Engineer: What is the target?

Analyst: Excinuclease ABC subunit C from Sphingomonas, possibly just one domain of it. The site is mostly helical, with an adjoining strand and loop.

Engineer: Here is the target sequence: MPAKAGTSGEEGPHLPGWTYIMTNKPRGVLYIGVTAALNQRVQQHREGKGSSFCARYNLTRLVLAEPHDSIDDAIVREKRLKEWRRAWKIALIEETNPEWRDLFGEVWE

The starting binder is a nanobody, numbered sequentially along the chain: QVQLQESGGGLVQAGGSLRLSCAASGNIFSSDPMGWYRQAPGKERELVASILLSVFTYYADSVKGRFTISRDNAKNTVYLQMNSLKPEDTAVYYCAATPDPDSDTGRFDTNKPFYWGQGTQVTVSS

How are candidates judged?

Analyst: Structures and outcomes alike are computed, with each effect called from a predicted interface score and nothing measured in a lab. Each candidate is compared with the reference, the best design so far.

Engineer: What does Y58D/F114V do, in CDR2 and CDR3?

Analyst: It is inferior by the score. Neither aromatic residue has a steady target contact, yet without them the binder cannot be placed reliably. The contacts don't explain this, though the rings may support the nanobody's own structure.

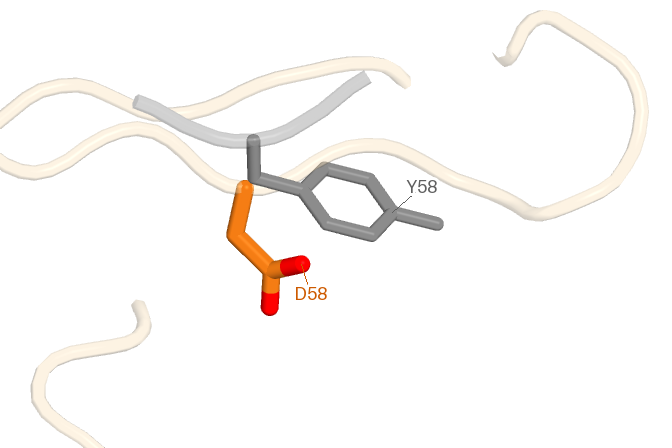
Y58D, with no target residue near enough to draw; close-ups show old side chains in gray, new ones in orange and target residues in blue. Throughout, dashed lines are the polar contacts of just the one model drawn; the text follows the consensus of the predictions, so the two can differ.

Engineer: And L52V/P99E, in the same loops?

Analyst: By the score it is inferior. In the reference, L52 lies against the target's W88 and P99 against its R80, while the candidate's placement is uncertain. Valine shortens the reach and glutamate gives up proline's rigidity, so either could be responsible.

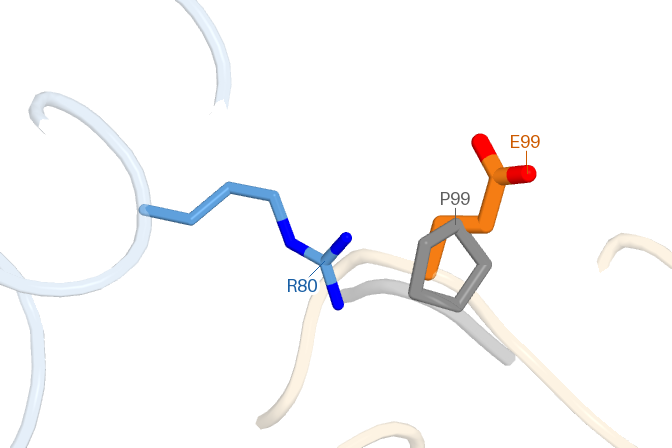
P99E beside the target's R80.

Engineer: How does F56I fare in CDR2?

Analyst: It comes out inferior. F56 rests on the target's W88 and A91, and with isoleucine no dependable arrangement emerges. Both are hydrophobic, so this patch probably favors the broad, flat ring.

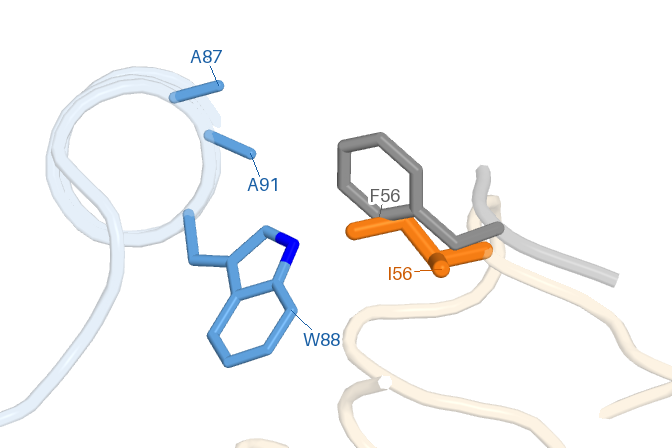
F56I with the target's A87, W88 and A91.

Engineer: What about G106H, in CDR3?

Analyst: The score rates it inferior. G106 only grazes the target's W88, and histidine leaves the docking unresolved. There may be little room, or the loop may need a backbone shape that glycine allows.

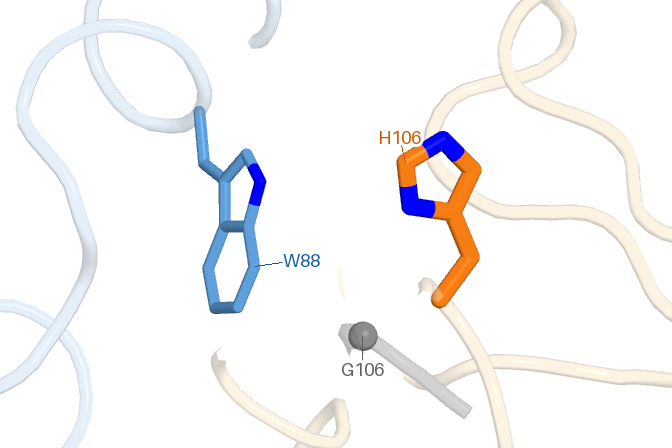
G106H laid onto the reference pose, near the target's W88.

Engineer: What happens with F29Y/D100Y, in CDR1 and CDR3?

Analyst: This candidate is superior by the score and becomes the reference. Y29 keeps phenylalanine's contacts with the target's H68 and R77 and adds a hydrogen bond to H68. D100 sat near the target's E83, acid against acid, whereas Y100 leans on the target's R80.

Elsewhere, the binder's framework residue N73 gains a hydrogen bond to the target's E95, and its P101 meets the target's W84 and W88, although its D104 loses a salt bridge to the target's R85. Relief of repulsion plausibly helps, but this pair alone cannot apportion credit.

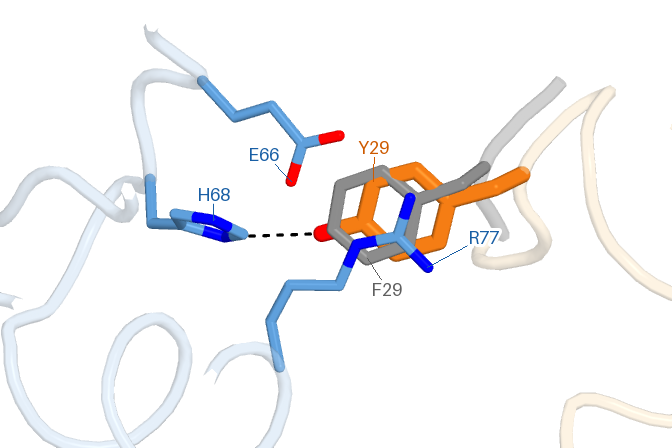
F29Y with the target's E66, H68 and R77.

Engineer: How about T98S/S103T, both in CDR3?

Analyst: Superior by the score, so both are carried forward. Position 98 has no steady target contact either way. S103 brushes the target's R85 and W88, and T103 also brushes its E83. Such faint contacts don't explain the gain, though shifting a methyl group between these positions might adjust the loop.

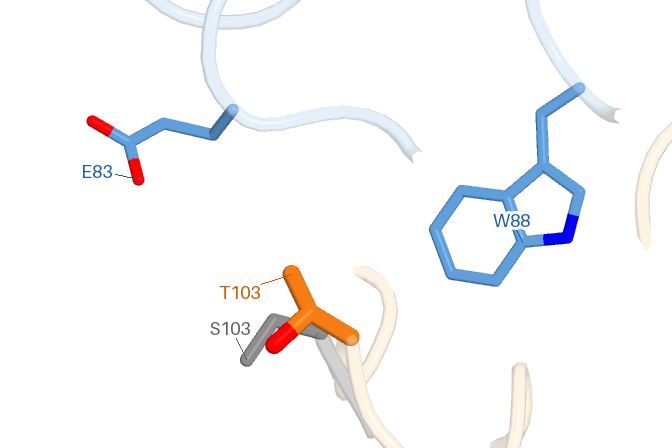
S103T near the target's E83 and W88.

Engineer: What comes of Y29N/L52Y, in CDR1 and CDR2?

Analyst: It is far inferior by the score. The reference's Y29 touches the target's P2, H68 and R77, and its L52 touches the target's W88. The candidate has no trustworthy placement. Asparagine removes a broad ring and tyrosine may crowd the tryptophan, but their effects can't be separated.

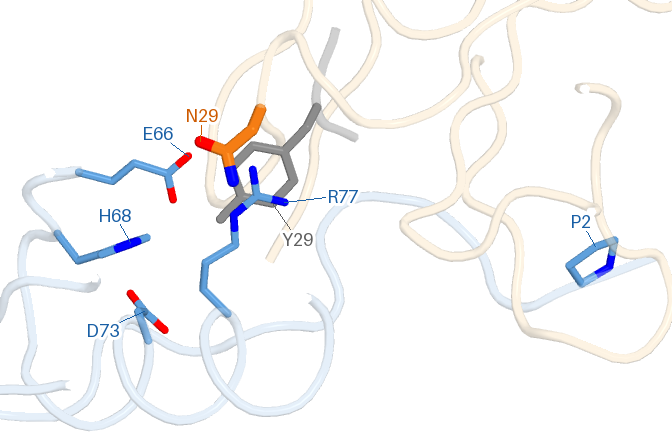
Y29N among the target's P2, E66, H68, D73 and R77.

Engineer: And P99T, in CDR3?

Analyst: That one scores as inferior. Proline's packing against the target's R80 gives way to a backbone hydrogen bond. The binder's S30 and S31 pick up the target's E95 and W84, respectively. But the binder's Y29 loses its packing with the target's H68, its D32 the salt bridge to R77, and its N73 the bond to E95. Proline probably holds the loop in a shape that suits the wider interface.

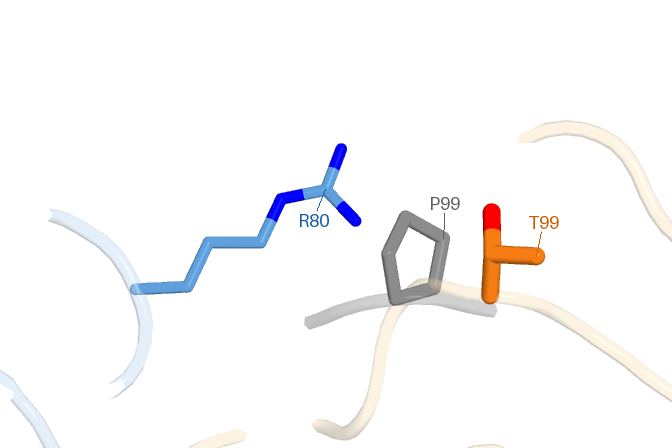
P99T next to the target's R80.

Engineer: What does N27V/D32W give, in CDR1?

Analyst: An inferior candidate by the score. N27 touched the target's K4 and D32 formed a salt bridge with its R77, but neither replacement finds a steady partner. The pose shifts, bringing the binder's S30 to the target's E95 and its S31 to W84, while its Y29 comes off the target's H68 and R77. Added hydrophobic surface seems to offer little when it meets nothing.

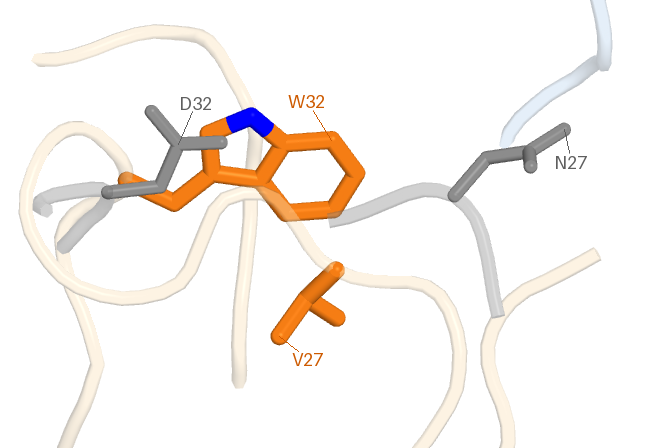
N27V/D32W with the old binder laid onto the new pose and no target residue near enough to draw.

Engineer: Where does L53W/P101M land, in CDR2 and CDR3?

Analyst: Far below the reference by the score. L53 nestles among the target's W84, W88, A91, L92 and E95, and P101 lies against the same tryptophans. The candidate's position cannot be predicted with confidence. Tryptophan may overfill leucine's space, and methionine may loosen CDR3.

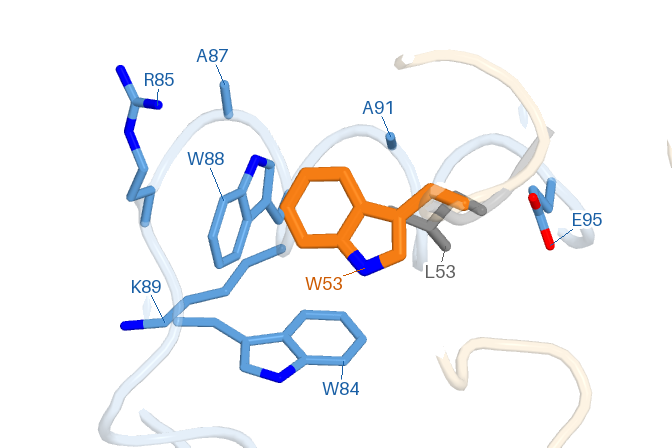
L53W laid onto the reference pose, with the target's W84, R85, A87, W88, K89, A91 and E95.

Engineer: How does D32K/L52V compare, in CDR1 and CDR2?

Analyst: The score makes it far inferior. Lysine puts a positive charge where D32 paired with the target's R77, and valine trims L52 where it met the target's W88. No convincing complex results. Repulsion is a reasonable suspect, but L52V also appeared in an earlier inferior pair.

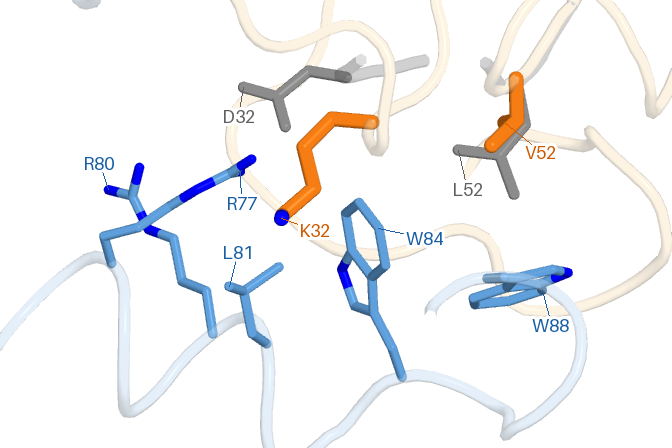
D32K/L52V laid onto the reference pose, with the target's R77, R80, L81, W84 and W88.

Engineer: What about N27Y/L53R, again in CDR1 and CDR2?

Analyst: It is far inferior by the score. The reference has N27 on the target's K4 and L53 in the largely hydrophobic patch around the target's W88, while the candidate finds no reliable seat. Burying arginine there would probably be costly even with the target's E95 nearby, though the tyrosine may contribute too.

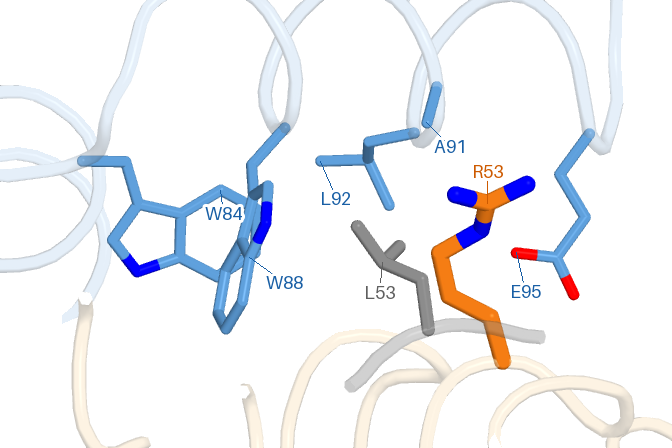
L53R with the target's W84, W88, A91, L92 and E95.

Engineer: And Y29F, restoring the original CDR1 residue?

Analyst: It is about level by the score, so the reference keeps Y29. Phenylalanine still lies against the target's H68 and R77, without the hydrogen bond to H68 or the contact with P2. The binder's P101 also loses touch with the target's W84. The ring appears to matter more than the hydroxyl, which suggests D100Y supplied most of the earlier pair's gain.

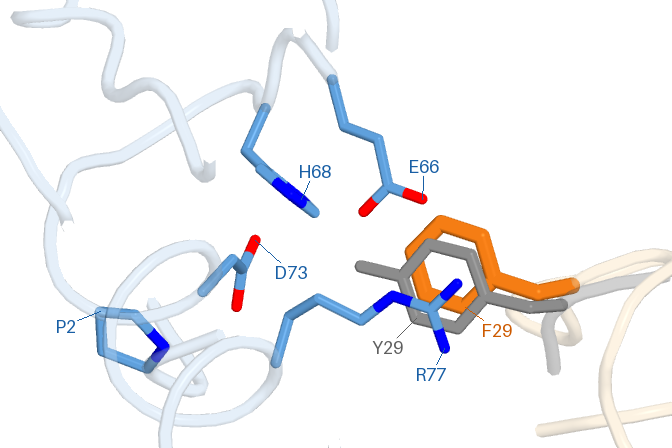
Y29F among the target's P2, E66, H68, D73 and R77.

Engineer: What does S54T do in CDR2?

Analyst: The score rates it superior, and it joins the reference. Serine hydrogen-bonds to the target's E95 through both backbone and side chain. Threonine preserves that bonding and also presses against the glutamate, so its extra methyl probably improves the fit at no polar cost.

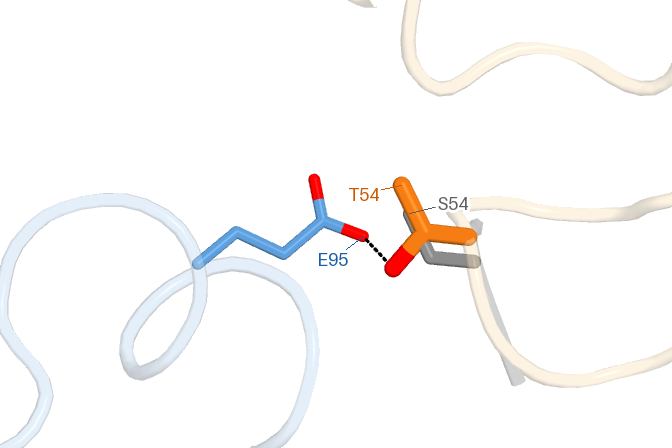
S54T beside the target's E95.

Engineer: How does N27I fare in CDR1?

Analyst: It is inferior by the score. In the current reference N27 touches the target's P2, whereas isoleucine holds no steady contact. That loss may matter, or asparagine may better suit the loop's shape.

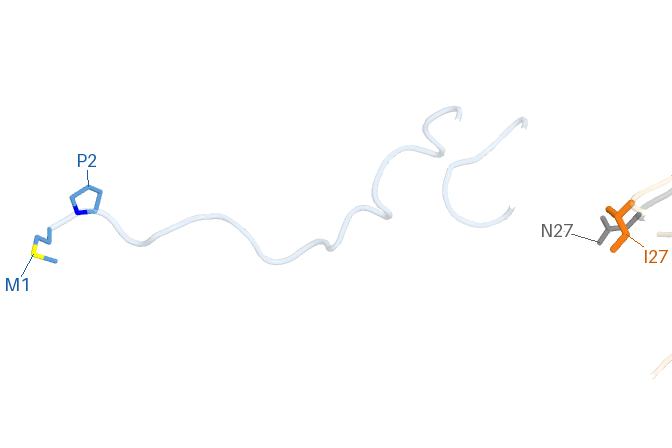
N27I near the target's M1 and P2.

Engineer: And its neighbor, G26E?

Analyst: By the score, far inferior. G26 only skims the target's A5, yet glutamate leaves the binder's placement in doubt. So light a contact doesn't explain the drop, and the start of CDR1 may need glycine's backbone freedom.

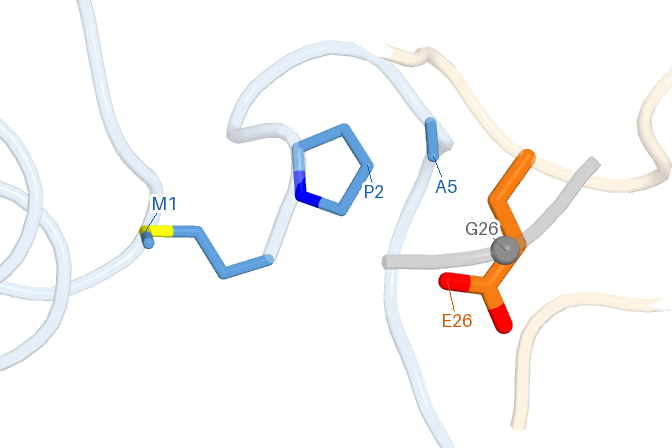
G26E laid onto the reference pose, near the target's M1, P2 and A5.

Engineer: What follows from Y29K/L53Y, in CDR1 and CDR2?

Analyst: A far inferior score. Y29 lay against the target's P2, H68 and R77, and L53 filled the patch by its W84 and W88. The candidate yields no credible docking. Lysine would bring like charge toward the target's R77, and tyrosine may fit poorly in leucine's space, but neither is isolated.

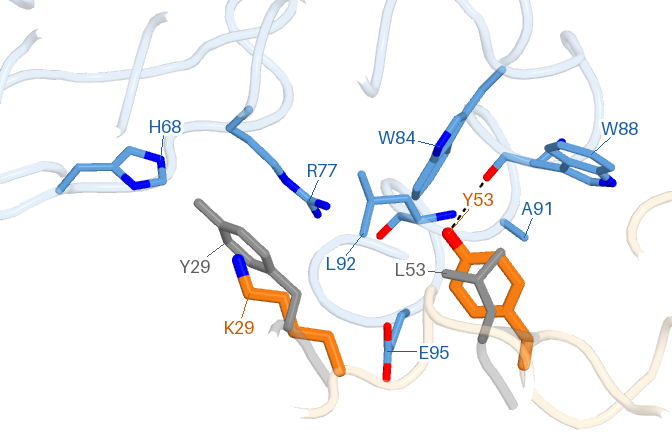
Y29K/L53Y with the target's H68, R77, W84, W88, A91, L92 and E95.

Engineer: What about S31M, in CDR1?

Analyst: It is far superior by the score and becomes the reference. S31 hydrogen-bonded to the target's R77, while methionine has no steady target contact. Its neighbors rearrange, however. The binder's Y29 trades its hydrogen bond to the target's H68 for one to the P67 backbone, and also reaches the target's E66. The binder's D32 gives up its salt bridge with the target's R77 and settles against W84. The benefit therefore seems indirect, perhaps through a reseated CDR1.

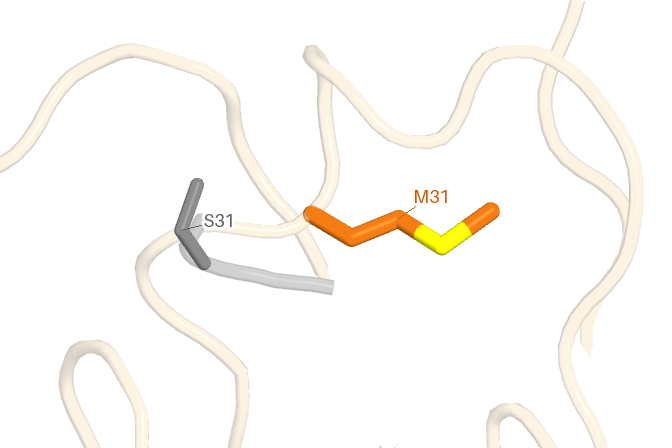
S31M with the old binder laid onto the new pose and no target residue near enough to draw.

Engineer: Which design is best overall?

Analyst: That last reference, carrying F29Y/S31M/S54T/T98S/D100Y/S103T. It is far superior to the start by the score, and its predicted interface is confident, though real binding is unknown.

Its sequence is: QVQLQESGGGLVQAGGSLRLSCAASGNIYSMDPMGWYRQAPGKERELVASILLTVFTYYADSVKGRFTISRDNAKNTVYLQMNSLKPEDTAVYYCAASPYPDTDTGRFDTNKPFYWGQGTQVTVSS

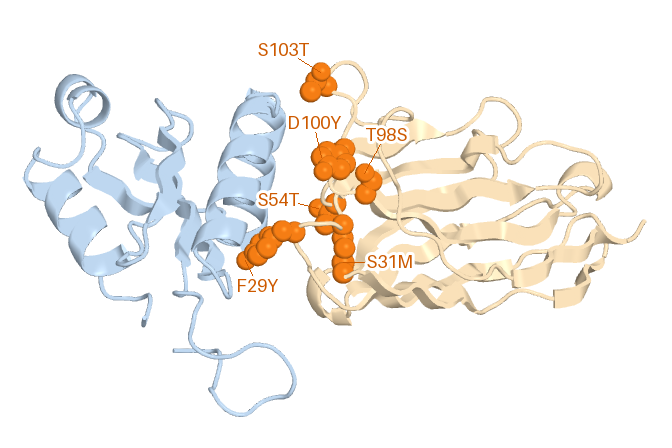
The final complex, with the target pale blue, the binder pale orange and side chains that differ from the start as orange spheres.

Engineer: So what does this target want from a binder?

Analyst: The predictions favor hydrophobic cover for the target's W84, W88, A91 and L92, supplied by the binder's L52, L53, F56 and P101. Beside that patch, the target's E95 suits hydrogen-bond donors, here the binder's T54 and N73.

In CDR3, they favor proline at 99 and tyrosine at 100 against the target's R80, with the backbone of T103 and D104 bonding to the target's R85. In CDR1, they favor an aromatic ring at 29 against the target's H68 and R77, and methionine at 31 despite its lack of steady contact. The starting salt bridges appear dispensable, since the best design retains neither.

They argue against replacing the binder's G26, N27, F56, P99 or G106 with the residues tried. On the weaker evidence of paired changes, they also disfavor resizing L52, bulk or charge at 53, lysine at 29 or 32, an acid at 100, and stripping the rings from Y58 and F114.